Student: The target is a CarD family transcriptional regulator from Bacillota: MYSVGDKVVHPMHGAGTIEEIKEIEIVGKKRQYYVLKFAIGNMVTNVPIENSEEIGIRPVIEKQEAKKALQYFRDAELEDDANWNKRQRDNLIKIKSGDIYQVILVLKELMYREKIKGLSTSERKTLTSAKQIVVSELVLSEVADVSDIESILNDTVDALV

The starting minibinder is: MTEEQRELRKLYKEFAAERKEQYEELAKQFGIEDEEEIEEFYKDYALETFFYFVYDFLLEEEQ

Computed backbone of the complex, before any changes:
Amino acid sequence: MYSVGDKVVHPMHGAGTIEEIKEIEIVGKKRQYYVLKFAIGNMVTNVPIENSEEIGIRPVIEKQEAKKALQYFRDAELEDDANWNKRQRDNLIKIKSGDIYQVILVLKELMYREKIKGLSTSERKTLTSAKQIVVSELVLSEVADVSDIESILNDTVDALV
Amino acid sequence: MTEEQRELRKLYKEFAAERKEQYEELAKQFGIEDEEEIEEFYKDYALETFFYFVYDFLLEEEQ
Repeated sequence: MYSVGDKVVHPMHGAGTIEEIKEIEIVGKKRQYYVLKFAIGNMVTNVPIENSEEIGIRPVIEKQEAKKALQYFRDAELEDDANWNKRQRDNLIKIKSGDIYQVILVLKELMYREKIKGLSTSERKTLTSAKQIVVSELVLSEVADVSDIESILNDTVDALV
Repeated sequence: MTEEQRELRKLYKEFAAERKEQYEELAKQFGIEDEEEIEEFYKDYALETFFYFVYDFLLEEEQ
């Protein structure tokens, strides 16, 4: 169970901070919720506490692990599967895996693909999601600020073109 | 359709409407410029966010 002030990662929205714990009633059923404020986009959303583990809520990685994650983005080799439907399905699975290293693979692949070929609407939505998750977690880990992180991501992918 | 399903549909419509401007702005932040694509992004994003909000609420089990 998390407390107010804890930094966590939502599998869709990325890293945020628990601002409040409150009860919300939905169709006559009362449930306890975390109120999350996300680092990117200034969004607030609510997640039921009893389902938080099943949903995939997890702690933000520590700064030392974030340094490794950023280096992994630099070093990871891209795999190109010609089957678009399988690739897209696998990417969605990776994003929801709760493993920043898996999300980094998706992020790097789609950033690269955007530069060489462009992305479909579905792929752009996936890129957006992966970028929000990775960037917000690295920002909240305090490994670097958002502009430094984005520069590293862009420079890395530019060097591969 | 059950009364619970009807109430959840109403709740979803309110949930999505309250967040429309925010989610459309998010689409624009990510370079989606076409109005039809912005509308699709907003609808998809609101629905998935609502899924996490109500999570497992609609699951029916016989005991």

Tutor: Every structure and binding outcome here comes from a model, and none is measured.

Student: Binder F30, in the first helix, rests against target T128 and Q132. Should I expect F30Q to leave binding intact or change it?

Tutor: Leave it intact, by the prediction. Glutamine still touches T128 and gains a backbone hydrogen bond with target R124, so the ring seems dispensable. The parent sequence stays as it is.

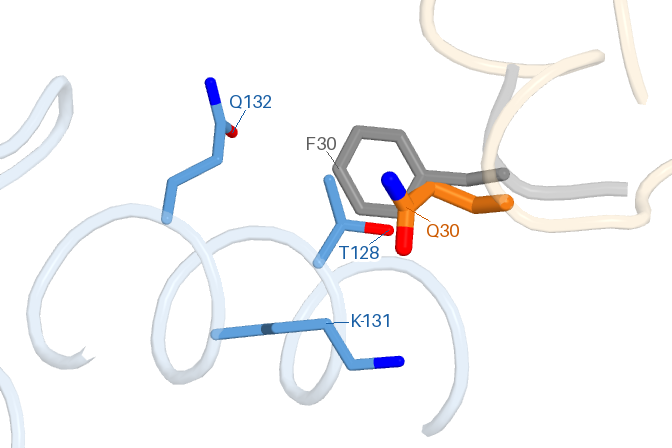
F30Q near target T128, K131 and Q132, with the old side chain gray, the new one orange and target residues blue. Throughout, dashed lines are the polar contacts of just the one model drawn; a bond that most other predictions lack is treated as absent in the text.

Student: Binder L8, also in the first helix, lies against target V27. Is predicted binding stronger or weaker with L8E?

Tutor: Much weaker, and the model cannot place the mutant reliably. A charged carboxylate is probably a poor partner for the nonpolar valine.

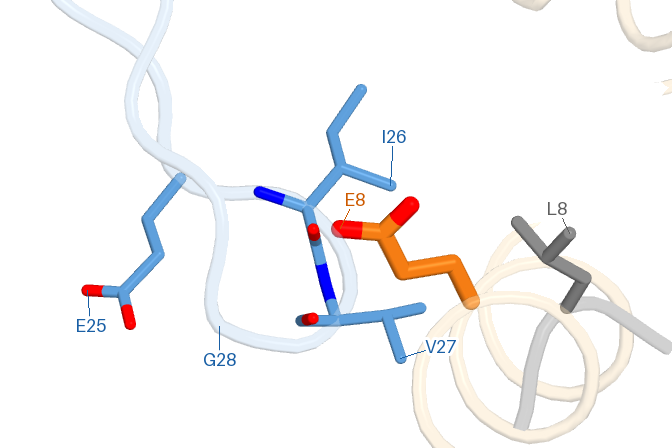
L8E, overlaid on the parent's pose, near target I26 and V27.

Student: One mutant combines E4F, L8I, F30Y and E48P. Binder E4 and L8 touch target V27, F30 touches T128 and Q132, and E48 meets M12 and forms a salt bridge with K96. Is that bad news for binding?

Tutor: Yes, predicted binding suffers badly, with no dependable pose. Proline could disrupt the second helix as well as removing the salt bridge, but no mutation can be singled out.

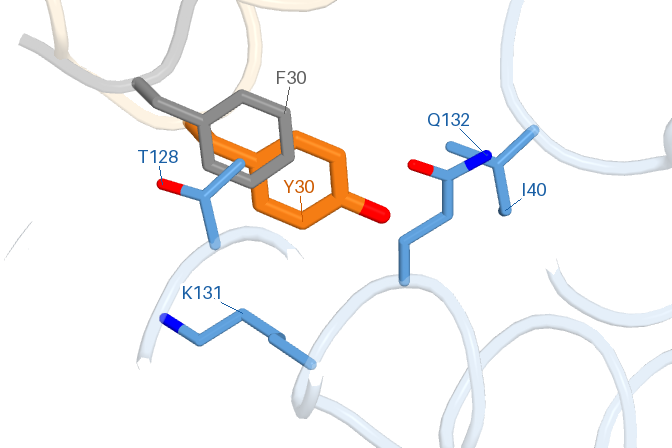
F30Y near target I40, T128, K131 and Q132.

Student: Binder Y23, in the first helix, leans on target M43. Does Y23W retain, exceed or fall short of the parent's binding?

Tutor: It falls far short in the prediction, and its placement is uncertain. The larger ring may not fit beside M43, though there are no contacts to confirm that.

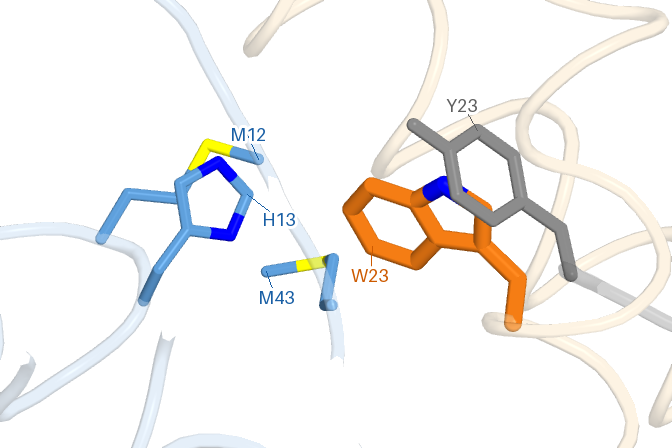
Y23W near target M12, H13 and M43.

Student: Binder L11 only grazes target I26. Would L11F change binding?

Tutor: Predicted binding is about the same. The ring settles against I26, and binder D56 gains a salt bridge with target R31, but these bring no clear benefit. The parent sequence keeps leucine.

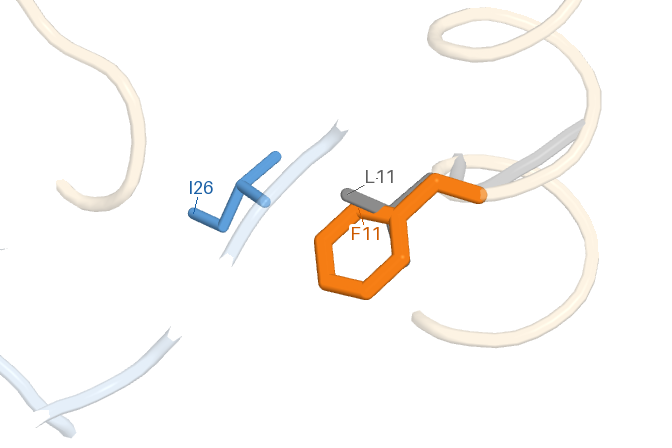
L11F beside target I26.

Student: Take E7K, L8A, L11N and L26F together, all in the first helix. Binder E7 and L8 contact target V27, while L11 brushes I26 and L26 brushes M43. Stronger or weaker?

Tutor: Far weaker, the model says, and it finds no convincing pose. Less nonpolar cover for target I26 and V27 is a plausible cause, but the mutations' effects cannot be separated.

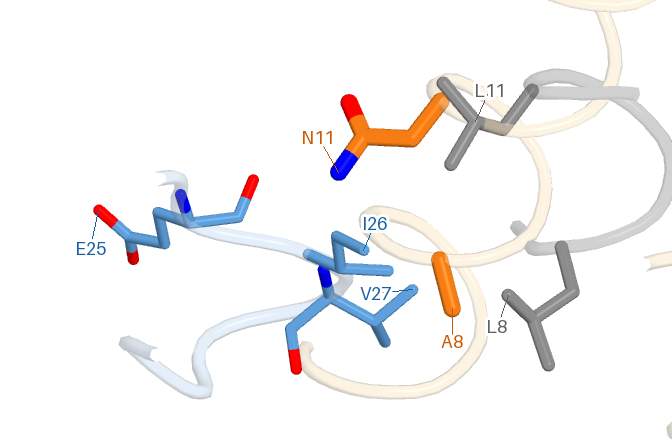
L8A and L11N, overlaid on the parent's pose, near target E25, I26 and V27.

Student: In the second helix, binder V54 sits against target I26 and makes a backbone hydrogen bond with R31. Is V54F bad news?

Tutor: Yes, predicted binding drops sharply, leaving no reliable arrangement. Where the backbone comes this close to the target, there may be no room for a phenyl ring.

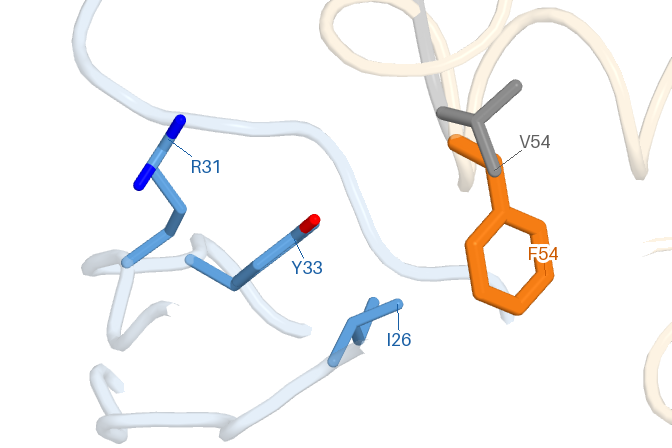
V54F near target I26, R31 and Y33.

Student: How does a mutant with L8Y, L11T, Y23D and F57H compare with the parent? Binder L8 touches target V27, L11 skims I26, Y23 meets M43, and F57 covers I26, V27 and K29.

Tutor: It is predicted to fall far short, with no settled pose. Several nonpolar contacts are handed to more polar side chains at once, which probably hurts, though each one's share is unknown.

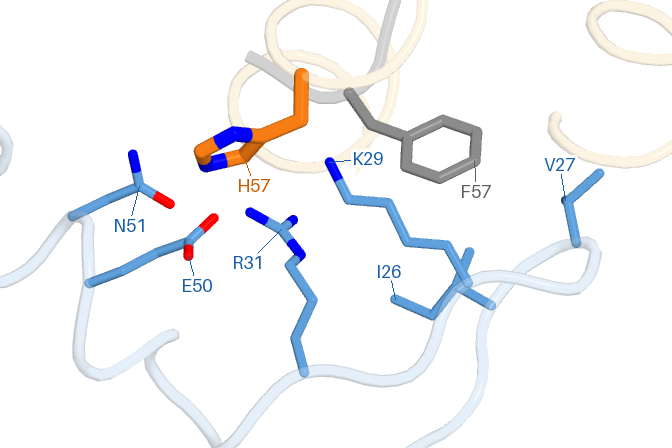
F57H, overlaid on the parent's pose, near target I26, V27, K29 and R31.

Student: Binder Y45, in the second helix, packs against target M12, H13 and M43 and hydrogen-bonds to H13. Should I expect Y45T to change binding?

Tutor: Yes, for the worse in the model. Threonine scarcely reaches M12 and H13, and binder V54 loses its backbone bond with target R31. Binder F30 picks up target I40, but that apparently cannot make up for the missing ring.

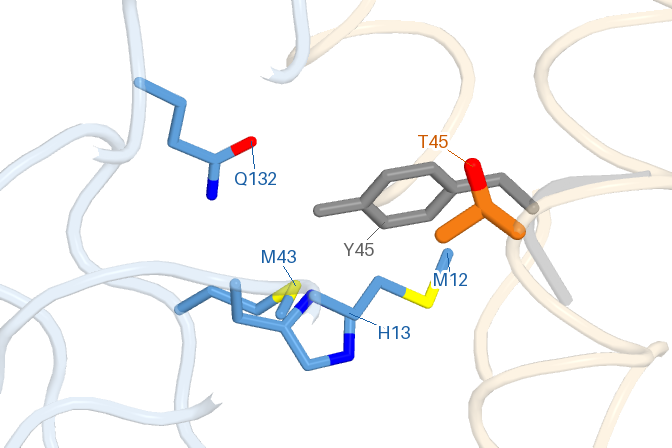
Y45T near target M12, H13, M43 and Q132.

Student: Binder F53 lies against target I24, I26, Y33 and N46, with a backbone hydrogen bond to Y33. Which word suits F53L, stronger or weaker?

Tutor: Weaker, as computed. Leucine keeps I26 and Y33, including the bond, but no longer reaches I24 or N46. Binder Y52 also loses target P11, and binder V54 its bond with R31. The ring's breadth seems needed to span these target strands.

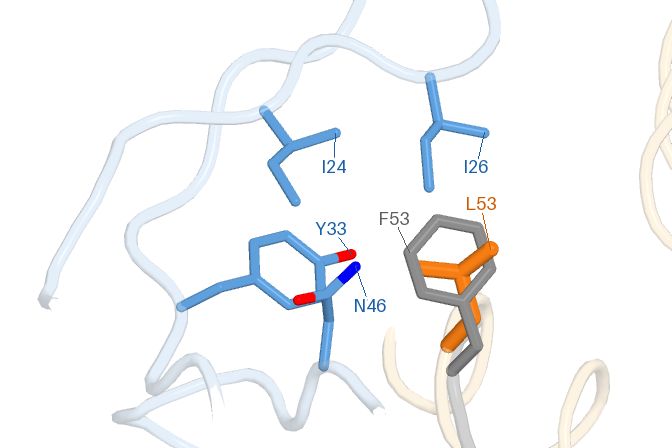
F53L near target I24, I26, Y33 and N46.

Student: Binder D56, late in the second helix, sits close to target E54, which is also negative. Is D56P bad news?

Tutor: No, good news: predicted binding rises. Proline packs against target R31 and P48. Binder V54 and Y55 lose their backbone bonds with R31, while binder E4 and E60 gain salt bridges with target K29 and R31, respectively. Trading charge repulsion for compact packing probably helps. This mutant becomes the parent sequence.

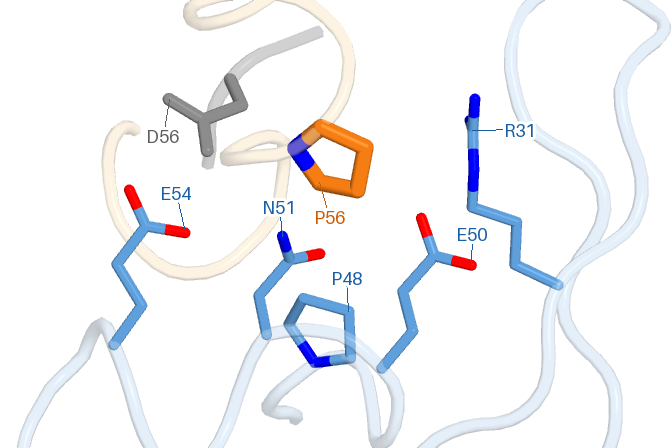
D56P near target R31, P48 and E54.

Student: Binder Q22, in the first helix, touches target M43. Does Q22M retain, exceed or fall short of the new parent's binding?

Tutor: The prediction falls far short. Methionine still touches M43, and binder P56 gains target N51, but binder Y23 loses M43, E40 loses target K125, and Y55 loses a hydrogen bond with target E54. The binder may shift as a whole, though the local contact doesn't explain why.

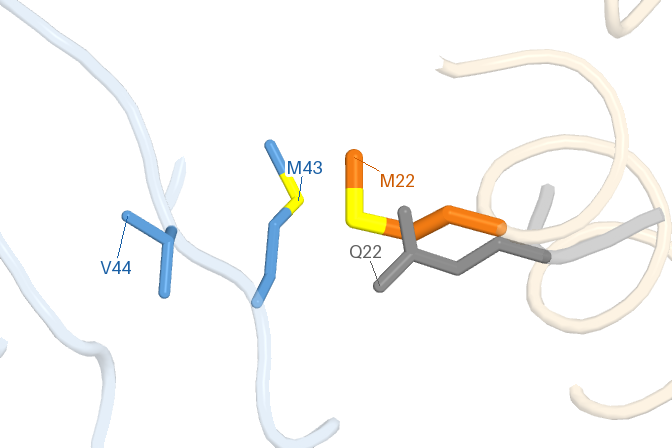
Q22M near target M43 and V44.

Student: Back to binder F30, against target T128 and Q132. Does F30N leave binding intact or change it?

Tutor: It changes it for the better, by the prediction, and is carried forward. Asparagine makes a backbone hydrogen bond with target R124, and both touches and hydrogen-bonds to T128. Binder I32 now meets R124, and binder F41 meets target K125 and T128. The shorter amide may suit T128 better than glutamine does, although that mutant has a different parent.

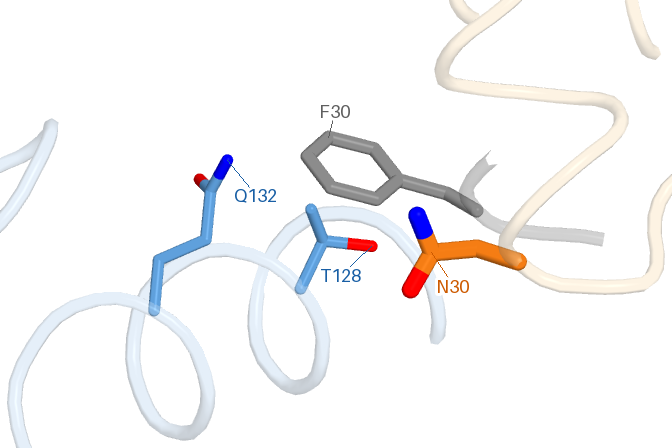
F30N near target T128 and Q132.

Student: Binder Y55 rests on target N51, E54 and I55. Is Y55N stronger or weaker?

Tutor: Weaker in the model. Asparagine hydrogen-bonds to N51 and still touches I55, but loses E54. Binder L11 and F57 gain contact with target I26 and R31, respectively, yet the tyrosine's broad surface seems to be worth more.

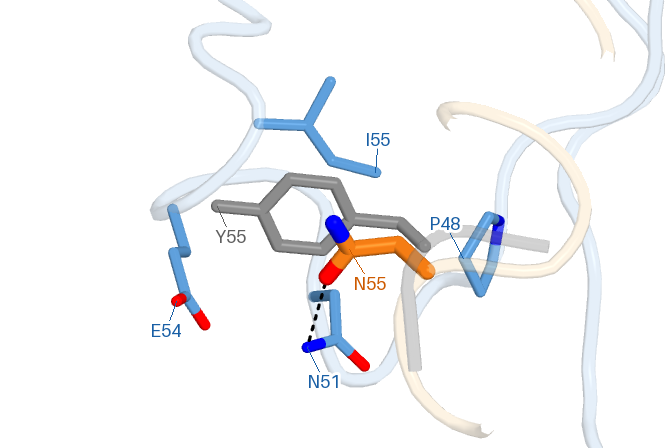
Y55N near target P48, N51, E54 and I55.

Student: Binder T49, in the second helix, touches target H13 and hydrogen-bonds to it. Is T49D bad news?

Tutor: Yes, predicted binding suffers greatly. Aspartate keeps the bond and also touches target M12, but binder Y45 loses its own bond to H13 and its contact with target M43. A partly buried charge may be costly here and may unsettle the tyrosine.

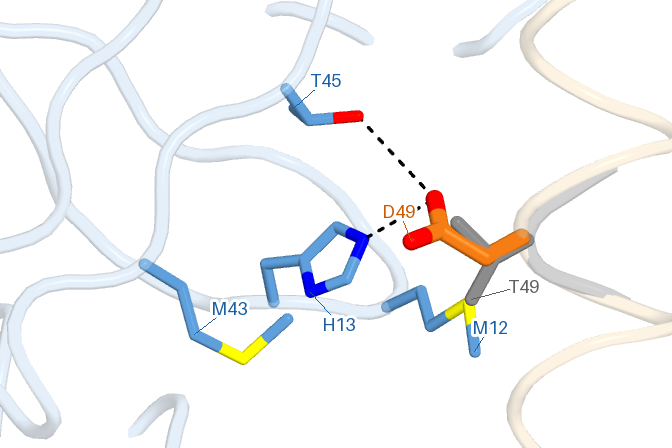
T49D near target M12, H13, M43 and T45.

Student: Consider L26F, I32F, L59K and E62A together. Binder L26 now touches target T128, I32 in the connecting loop touches R124, L59 grazes N51 and E54, and E62 has no lasting contact. How does this mutant compare with the parent?

Tutor: It is predicted to exceed it, and becomes the parent sequence. Binder F26 spans target M43, T128 and Q132, F32 lies against R124 and K125, and K59 forms a salt bridge with E54. Binder A62 makes no steady contact, and F41 loses K125. Broader packing and the charge pairing could both contribute, but neither is isolated. L26F also appears in the earlier, much poorer mutant with L8A, so context matters.

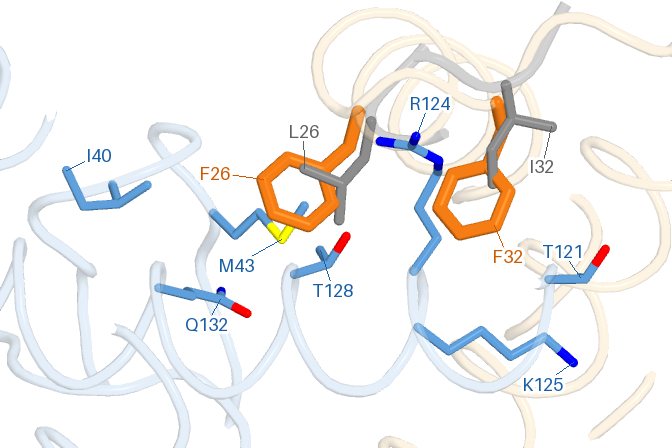
L26F and I32F near target M43, R124, K125, T128 and Q132.

Student: Binder Y45 still packs against target M12, H13 and M43, and now hydrogen-bonds to both H13 and Q132. Would Y45W change binding?

Tutor: It leaves predicted binding intact, and the parent keeps tyrosine. Tryptophan stays against M12 and H13 but gives up M43 and the hydrogen bonds. Given the drop with threonine, a large ring seems to matter more than the hydroxyl.

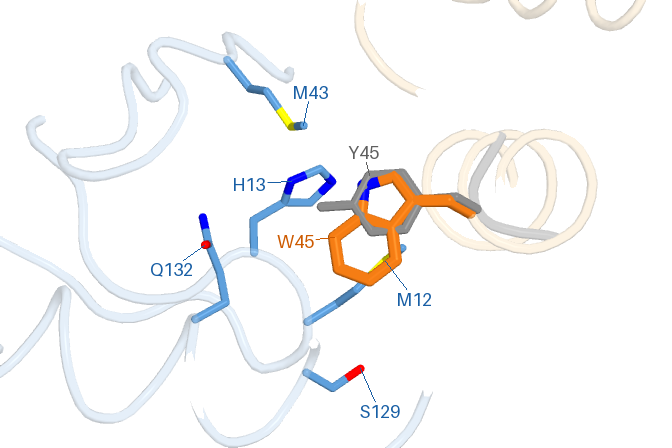
Y45W near target M12, H13, M43 and Q132.

Student: In this parent, binder T49 still touches and hydrogen-bonds to target H13. Is T49D stronger or weaker here?

Tutor: Weaker by the prediction, though less severely than before. Aspartate again contacts M12 and H13, and binder Y45 again loses its bond to H13. Binder Q22, F26 and G31 gain contacts, while E4 loses its salt bridge with target K29. The repeated loss suggests that aspartate competes with the tyrosine for H13.

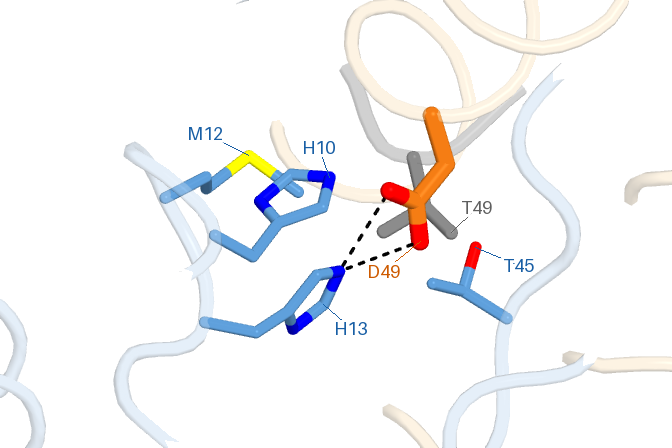
T49D near target H10, M12, H13 and T45.

Student: Which design comes out best overall?

Tutor: The one carrying D56P, F30N, L26F, I32F, L59K and E62A. It is predicted to bind far better than the start, with a confidently modelled interface. Its sequence is: MTEEQRELRKLYKEFAAERKEQYEEFAKQNGFEDEEEIEEFYKDYALETFFYFVYPFLKEEAQ

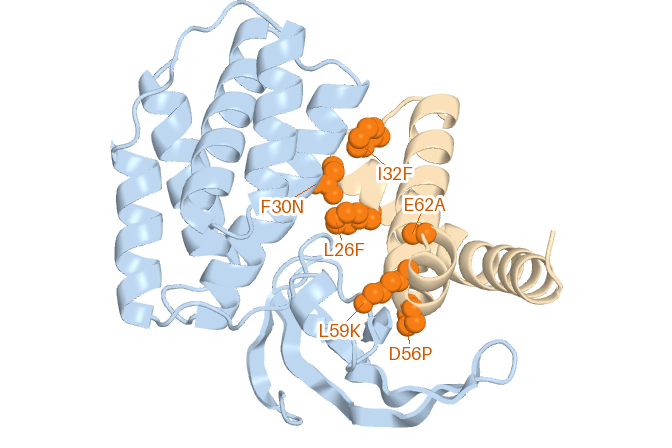
The whole final complex, with the target pale blue, the binder pale orange and side chains that differ from the start as orange spheres.

Student: So what does this target want from a binder?

Tutor: The predictions favor a large aromatic at binder position 45 and a neutral threonine at 49, facing target M12 and H13. They favor broad rings at binder 53, across target I24, I26 and Y33, and at 55, against N51, E54 and I55. Binder Y52 and F57 also line the interface, though neither is changed alone.

Binder L8 and V54 are best kept against target V27 and I26, and Q22 and Y23 against M43. Proline does better than aspartate at binder 56, and asparagine suits 30, beside target T128. Phenylalanines at binder 26 and 32 and lysine at 59 are supported only as a group.

The predictions argue against negative charge at binder 8, 49 or 56, extra bulk at 23 or 54, methionine at 22, and shrinking the rings at 45, 53 or 55.